# Side-chain changes in a minibinder against a VOC domain-containing protein

The site on this VOC domain-containing protein poses a mixed chemical problem. Its strands expose methionine, valine and leucine right beside aspartate and arginine, and the adjoining loops add more charge. A binder has to cover the greasy surface without leaving those charged groups cut off from both water and partners. Here the candidate is a helical minibinder of 83 residues. All structures and binding outcomes below are computed, and none comes from an experiment.

Target sequence: MFSHVMLGTDNVEESKKFYDSIMKVLGYSEGVIDPKGRCMYRSESAVFLLTKPINGELASHGNGMTIGFSASTPELVDRWHETGVNNGGTTCEEPPGIRGSGARKLYLAYLRDPSGNKICATHIIINES

Starting binder: SILMNAVDTVVEMLSKQTGFSADFLRKMYLNDDGTETEQEAYEYIYEWAKMLREDAEKSGNKEGVAAYQEMIEILEKGHKASQ

In the starting model, binder F20, F24 and M28 lie across the target's strands, around M40, V47 and L49. From helix 3, binder Y44, E47, W48 and M51 gather around the target's I33 to K36 segment, where a strand runs into a loop. Each round changes the working design, meaning the best so far, and is judged against it.

## Round 1: T18S and M51Y

Together, T18S and M51Y rank far worse, and the variant has no reliable pose. Binder T18, in helix 1, only grazes target R42, whereas binder M51 rests on target I33, D34 and P35. A rigid ring may not fit where the flexible methionine does, but the two changes are not separated.

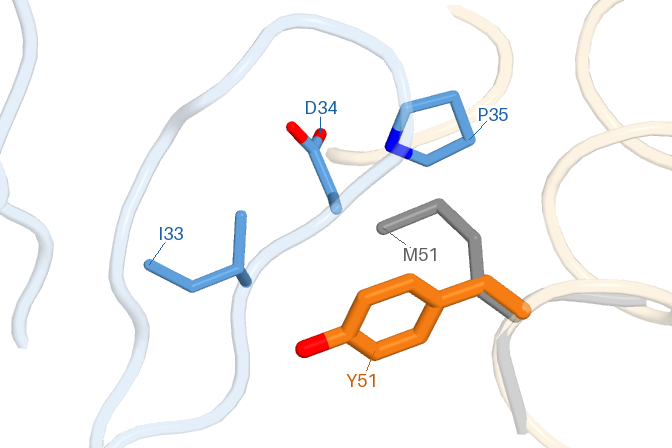
M51Y laid onto the earlier pose, with the old side chain gray, the new one orange and target I33, D34 and P35 blue. Only one of the repeated predictions is pictured each time, with dashes for its possible hydrogen bonds; the text goes by what most predictions agree on, which may be fewer bonds.

## Round 2: Y44E

Y44E is computed to be very unfavorable. The binder's tyrosine hydrogen-bonds to target D34 and lies against D34, P35 and K36. The variant cannot be placed with confidence, but glutamate would remove the ring and bring a negative charge toward the aspartate, and both are plausible costs.

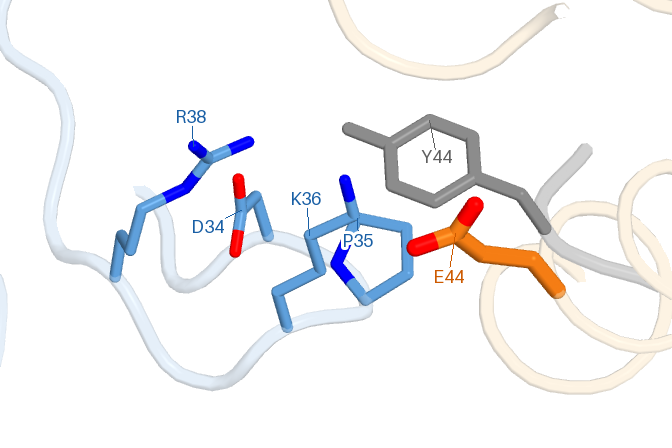
Y44E beside target D34, P35, K36 and R38.

## Round 3: G19W and Y44V

The pairing of G19W with Y44V is strongly disfavored by the calculation, again without a trustworthy pose. Valine cannot supply the hydrogen bond to target D34. Tryptophan, meanwhile, adds great bulk to a binder loop where glycine just brushes target R42. Either change could be responsible.

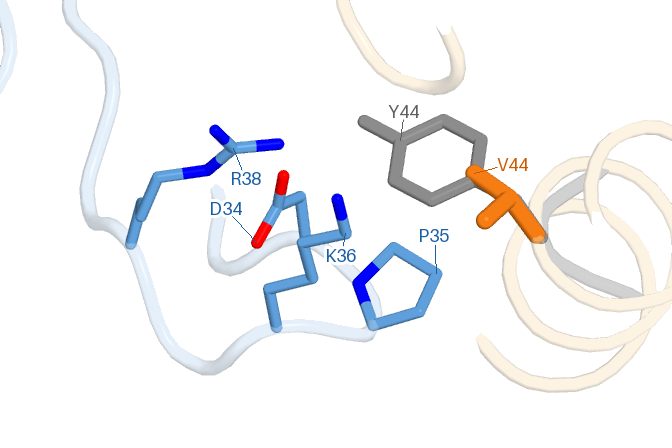
Y44V laid onto the earlier pose, with target D34, P35, K36 and R38.

## Round 4: M28H and Y46H

M28H with Y46H ranks worse, and its placement is uncertain. Binder M28, in helix 2, leans on target R38 and L49 and makes a backbone hydrogen bond to R38, while binder Y46 has no lasting target contact. The shorter, more polar histidine may be a poor substitute for methionine, though Y46H could also disturb the binder's own fold.

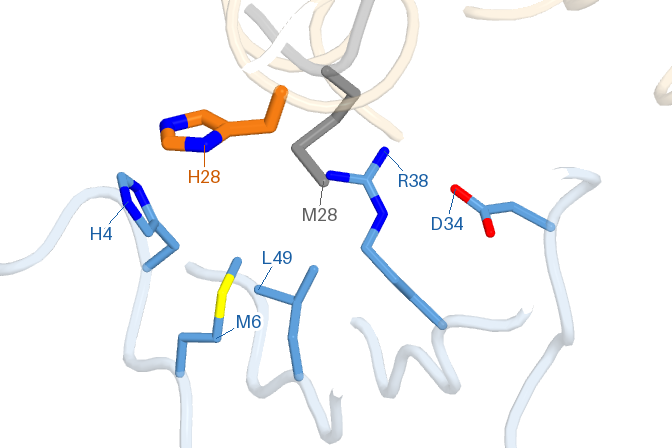
M28H among target H4, M6, D34, R38 and L49.

## Round 5: M28Q and W48Y

Combining M28Q and W48Y is predicted to be harmful. Glutamine has roughly methionine's reach but would put an amide near target L49. Tyrosine would bring a hydroxyl to where binder W48 covers target D34, P35 and M40. No dependable pose emerges to show which matters more.

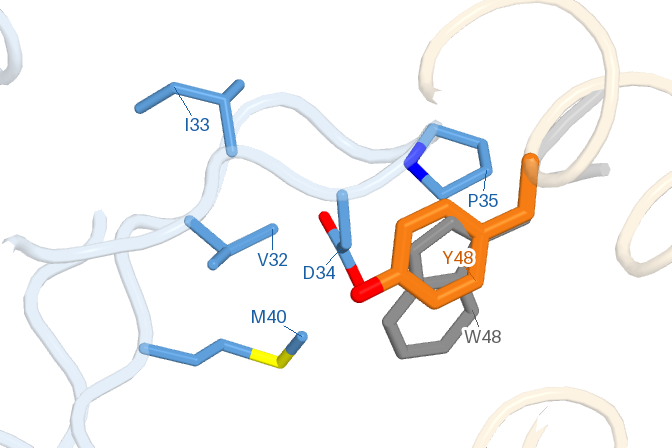
W48Y with target V32, I33, D34, P35 and M40.

## Round 6: M28H and W48F

With M28H and W48F, the design ranks far worse and finds no convincing pose. The changes affect both the contact with target R38 and L49 and the one over P35 and M40. Each variant with a polar replacement for binder M28 has lost ground, which suggests a preference for methionine, although none tests it alone.

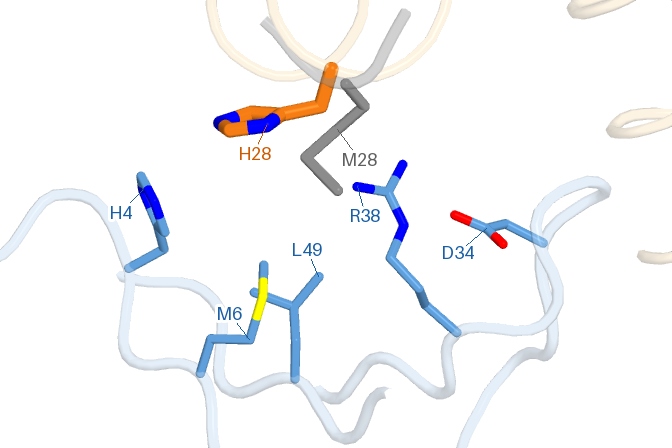
M28H shown against target H4, M6, D34, R38 and L49.

## Round 7: L30Y

L30Y is predicted to be harmless, ranking about the same, so the start remains the working design. This binder loop residue makes a backbone hydrogen bond to target K36 before and after the change, which probably explains why the side chain matters little.

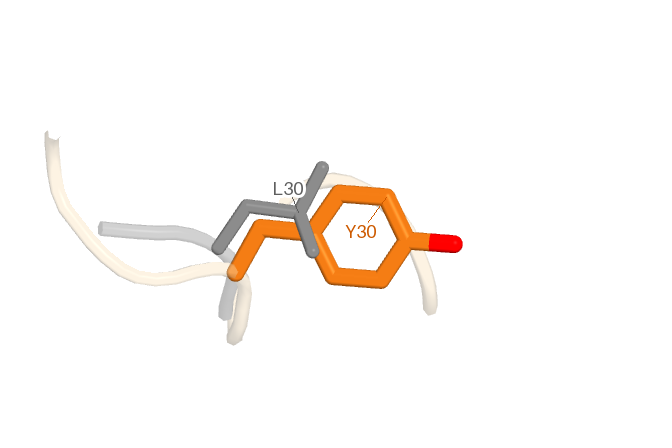
L30Y, with no target residue near enough to draw.

## Round 8: W48F

On its own, W48F ranks better and enters the working design. Phenylalanine keeps the contacts with target D34, P35 and M40 and adds V32, so the smaller, wholly nonpolar ring seems to sit better on this patch. The loss in round 6 therefore points to M28H, or to the combination.

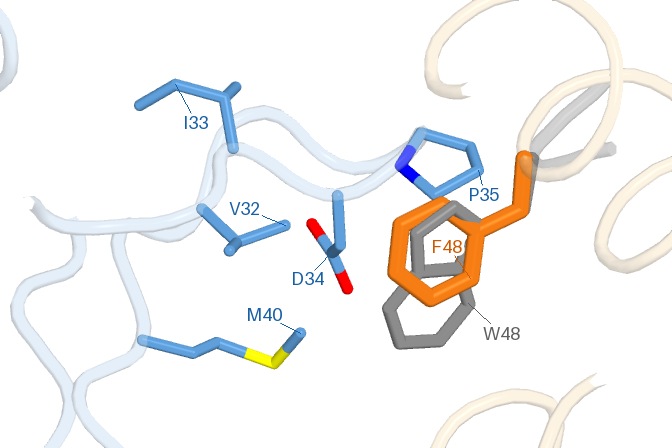
W48F against target V32, I33, D34, P35 and M40.

## Round 9: G19Y

The calculation strongly disfavors G19Y and gives it no reliable pose. Binder G19 hardly touches target R42, but glycine allows close approach and backbone angles that other residues resist. Either property could explain this result, and may also have mattered for G19W.

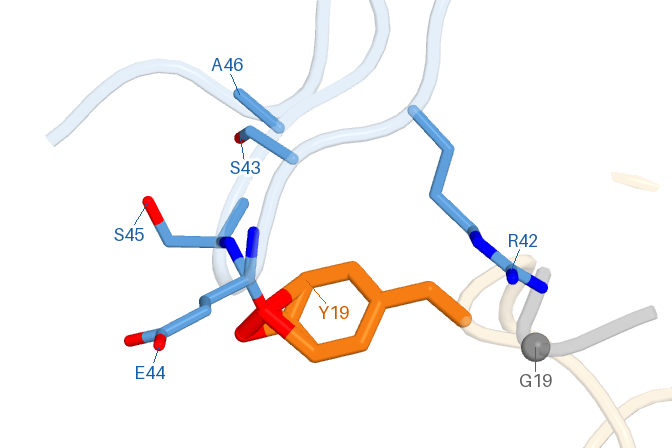
G19Y near target R42, S43, E44, S45 and A46.

## Round 10: F20Y and Y44Q

F20Y plus Y44Q ranks far worse. In the binder loop, Y20 keeps target M40, R42 and V47 but loses V32. Binder Q44 hydrogen-bonds to target K36 and gives up D34 and P35, which binder Y29 takes over. Binder M28 also loses its packing on target R38 and L49, and binder F48 leaves target V32. The new contacts apparently cannot make up for this wider loss of packing.

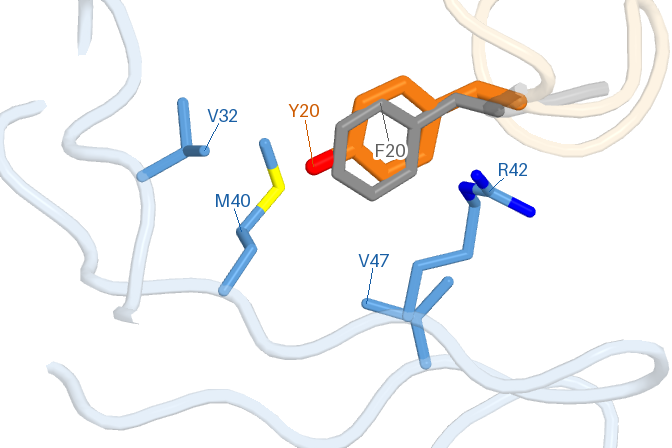
F20Y with target V32, M40, R42 and V47.

## Round 11: Y29R and S59K

Y29R and S59K together are computed to be favorable, and both are carried forward. In helix 3, binder S59 has no steady partner, whereas the longer, positive K59 forms a salt bridge with target E30. Binder position 29 only skims target K36 with either side chain. The bridge is the likelier source of the gain, though it is not isolated, and the gain comes despite binder M28 slipping off target L49.

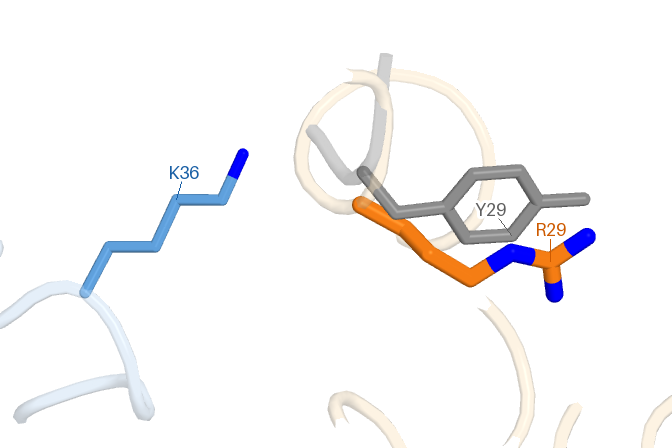
Y29R beside target K36.

## Round 12: T18R and K59H

Introducing T18R and K59H is predicted to be very harmful. Binder R18 gains a backbone hydrogen bond to target R42, but also puts one positive side chain near another. Binder H59, shorter than lysine and mostly neutral, loses the bridge to target E30. Packing suffers too, as binder F20 and F48 lose target V32 and binder M51 loses target I33.

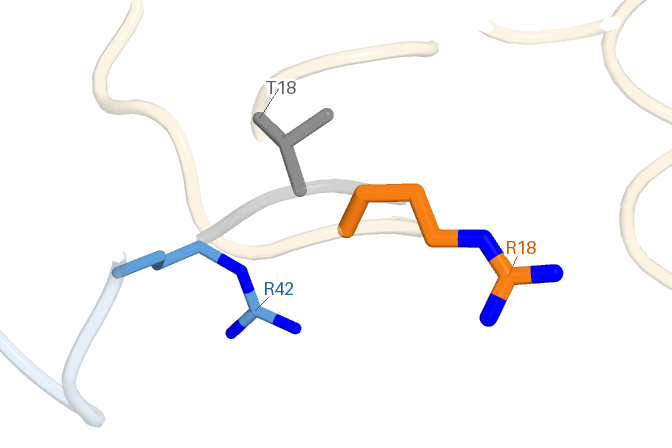
T18R near target R42, with the old binder laid onto the new pose.

## Round 13: K27L and F48W

The variant carrying K27L and F48W ranks far worse. Binder K27, in helix 2, lies against target H4 and hydrogen-bonds to it, while leucine barely reaches target S3 and H4. Binder W48 keeps the phenylalanine's contacts and adds a hydrogen bond to the backbone of target I33. Losing the lysine's polar contact is a plausible cost. Round 8 suggests tryptophan also contributes, although its contacts here do not show why.

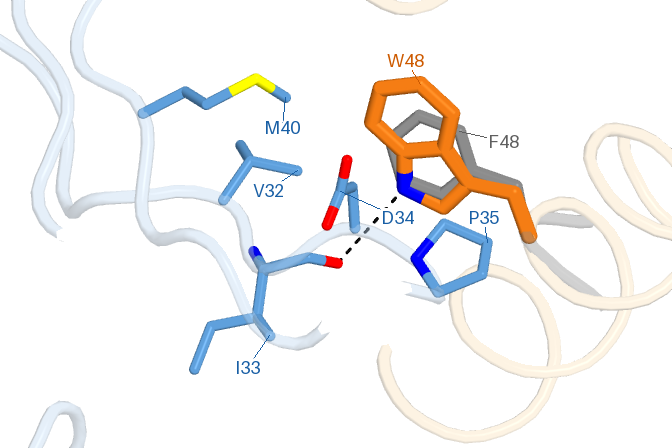
F48W against target V32, I33, D34, P35 and M40.

## Round 14: R29E

R29E is disfavored by the calculation. At this helix 2 position, arginine and glutamate alike make only glancing contact with target K36. An acid near a lysine might look attractive, and the contacts do not explain the loss.

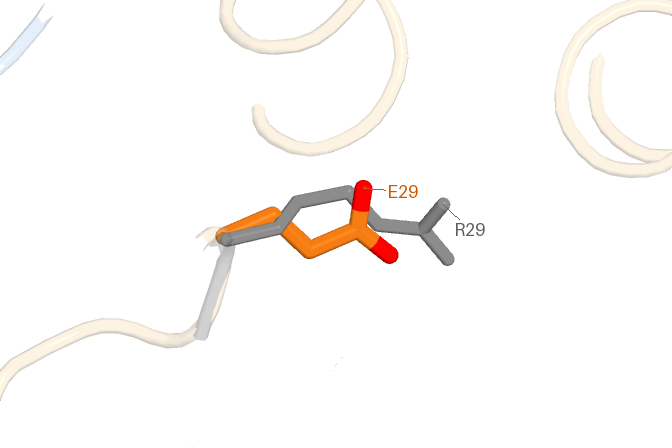
R29E, with no target residue close enough to show.

## Round 15: L30K and I45M

L30K with I45M is predicted to be helpful, and both join the working design. Binder K30 keeps the backbone hydrogen bond to target K36, and position 45 in helix 3 has no steady target contact either way. Elsewhere, binder K27 gains a hydrogen bond to target S3, and binder M28 a backbone one to target K36. The effect looks indirect, perhaps a small resettling of helix 2, and cannot be assigned to either change.

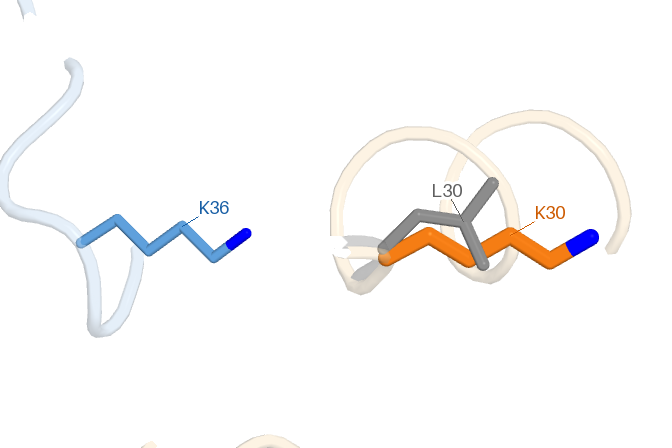
L30K beside target K36.

## Round 16: F48V and K59L

F48V and K59L together are computed to be very unfavorable. Valine reaches only target P35, leaving V32, D34 and M40, and leucine cannot pair with target E30. Binder F20 also loses target V32, and the hydrogen bonds gained in round 15 disappear. The working design stays as it is.

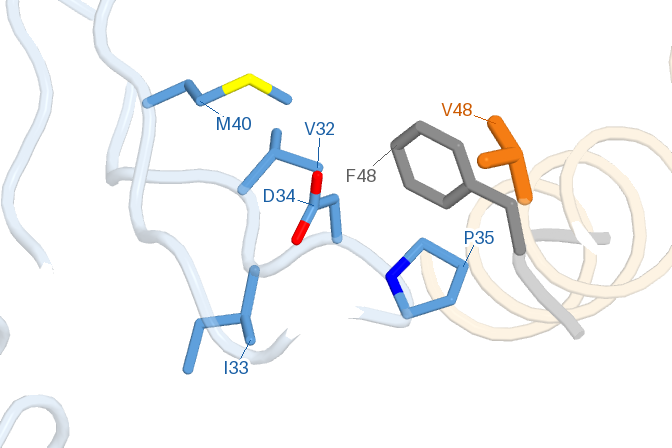
F48V with target V32, I33, D34, P35 and M40.

## The design with Y29R, L30K, I45M, W48F and S59K

The best design of the series ranks far better than the start, and its interface is predicted with confidence.

Final binder: SILMNAVDTVVEMLSKQTGFSADFLRKMRKNDDGTETEQEAYEYMYEFAKMLREDAEKKGNKEGVAAYQEMIEILEKGHKASQ

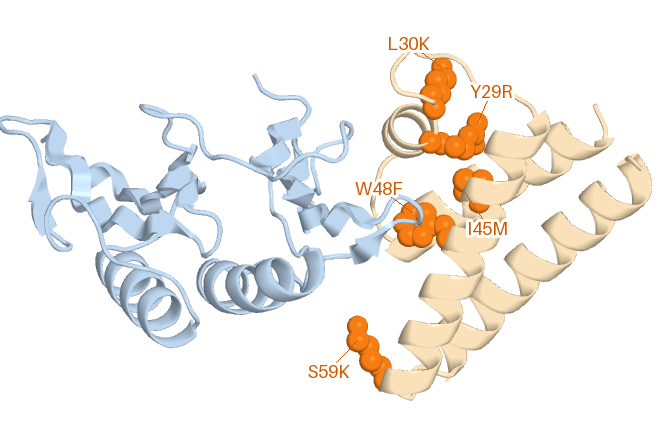
The final complex, with the target pale blue, the binder pale orange and the side chains that differ from the start as orange spheres.

## What this target wants from a binder

The predictions favor a nonpolar center, with binder F20 and F24 covering target M40 and V47, and methionine at binder position 28 against target R38. Around target D34 and P35, they favor a tyrosine at binder position 44 that both packs and hydrogen-bonds, phenylalanine over tryptophan at 48, and probably a flexible methionine at 51.

At the rim, the favored design pairs binder K59 with target E30, which may also offset the like charge of nearby binder D55, and sets binder K27 by target S3. Binder residues 28 to 30 hold target K36 through backbone hydrogen bonds, and position 30 accepts quite different side chains.

On the binder, the clearest things to avoid are a bulky ring in place of G19 and glutamate at 44 or 29. Paired changes also argue, less directly, against polar residues at 28, a small side chain at 48, and removing the lysines at 27 or 59. In these models, an added hydrogen bond does not rescue a variant that gives up packing around target V32.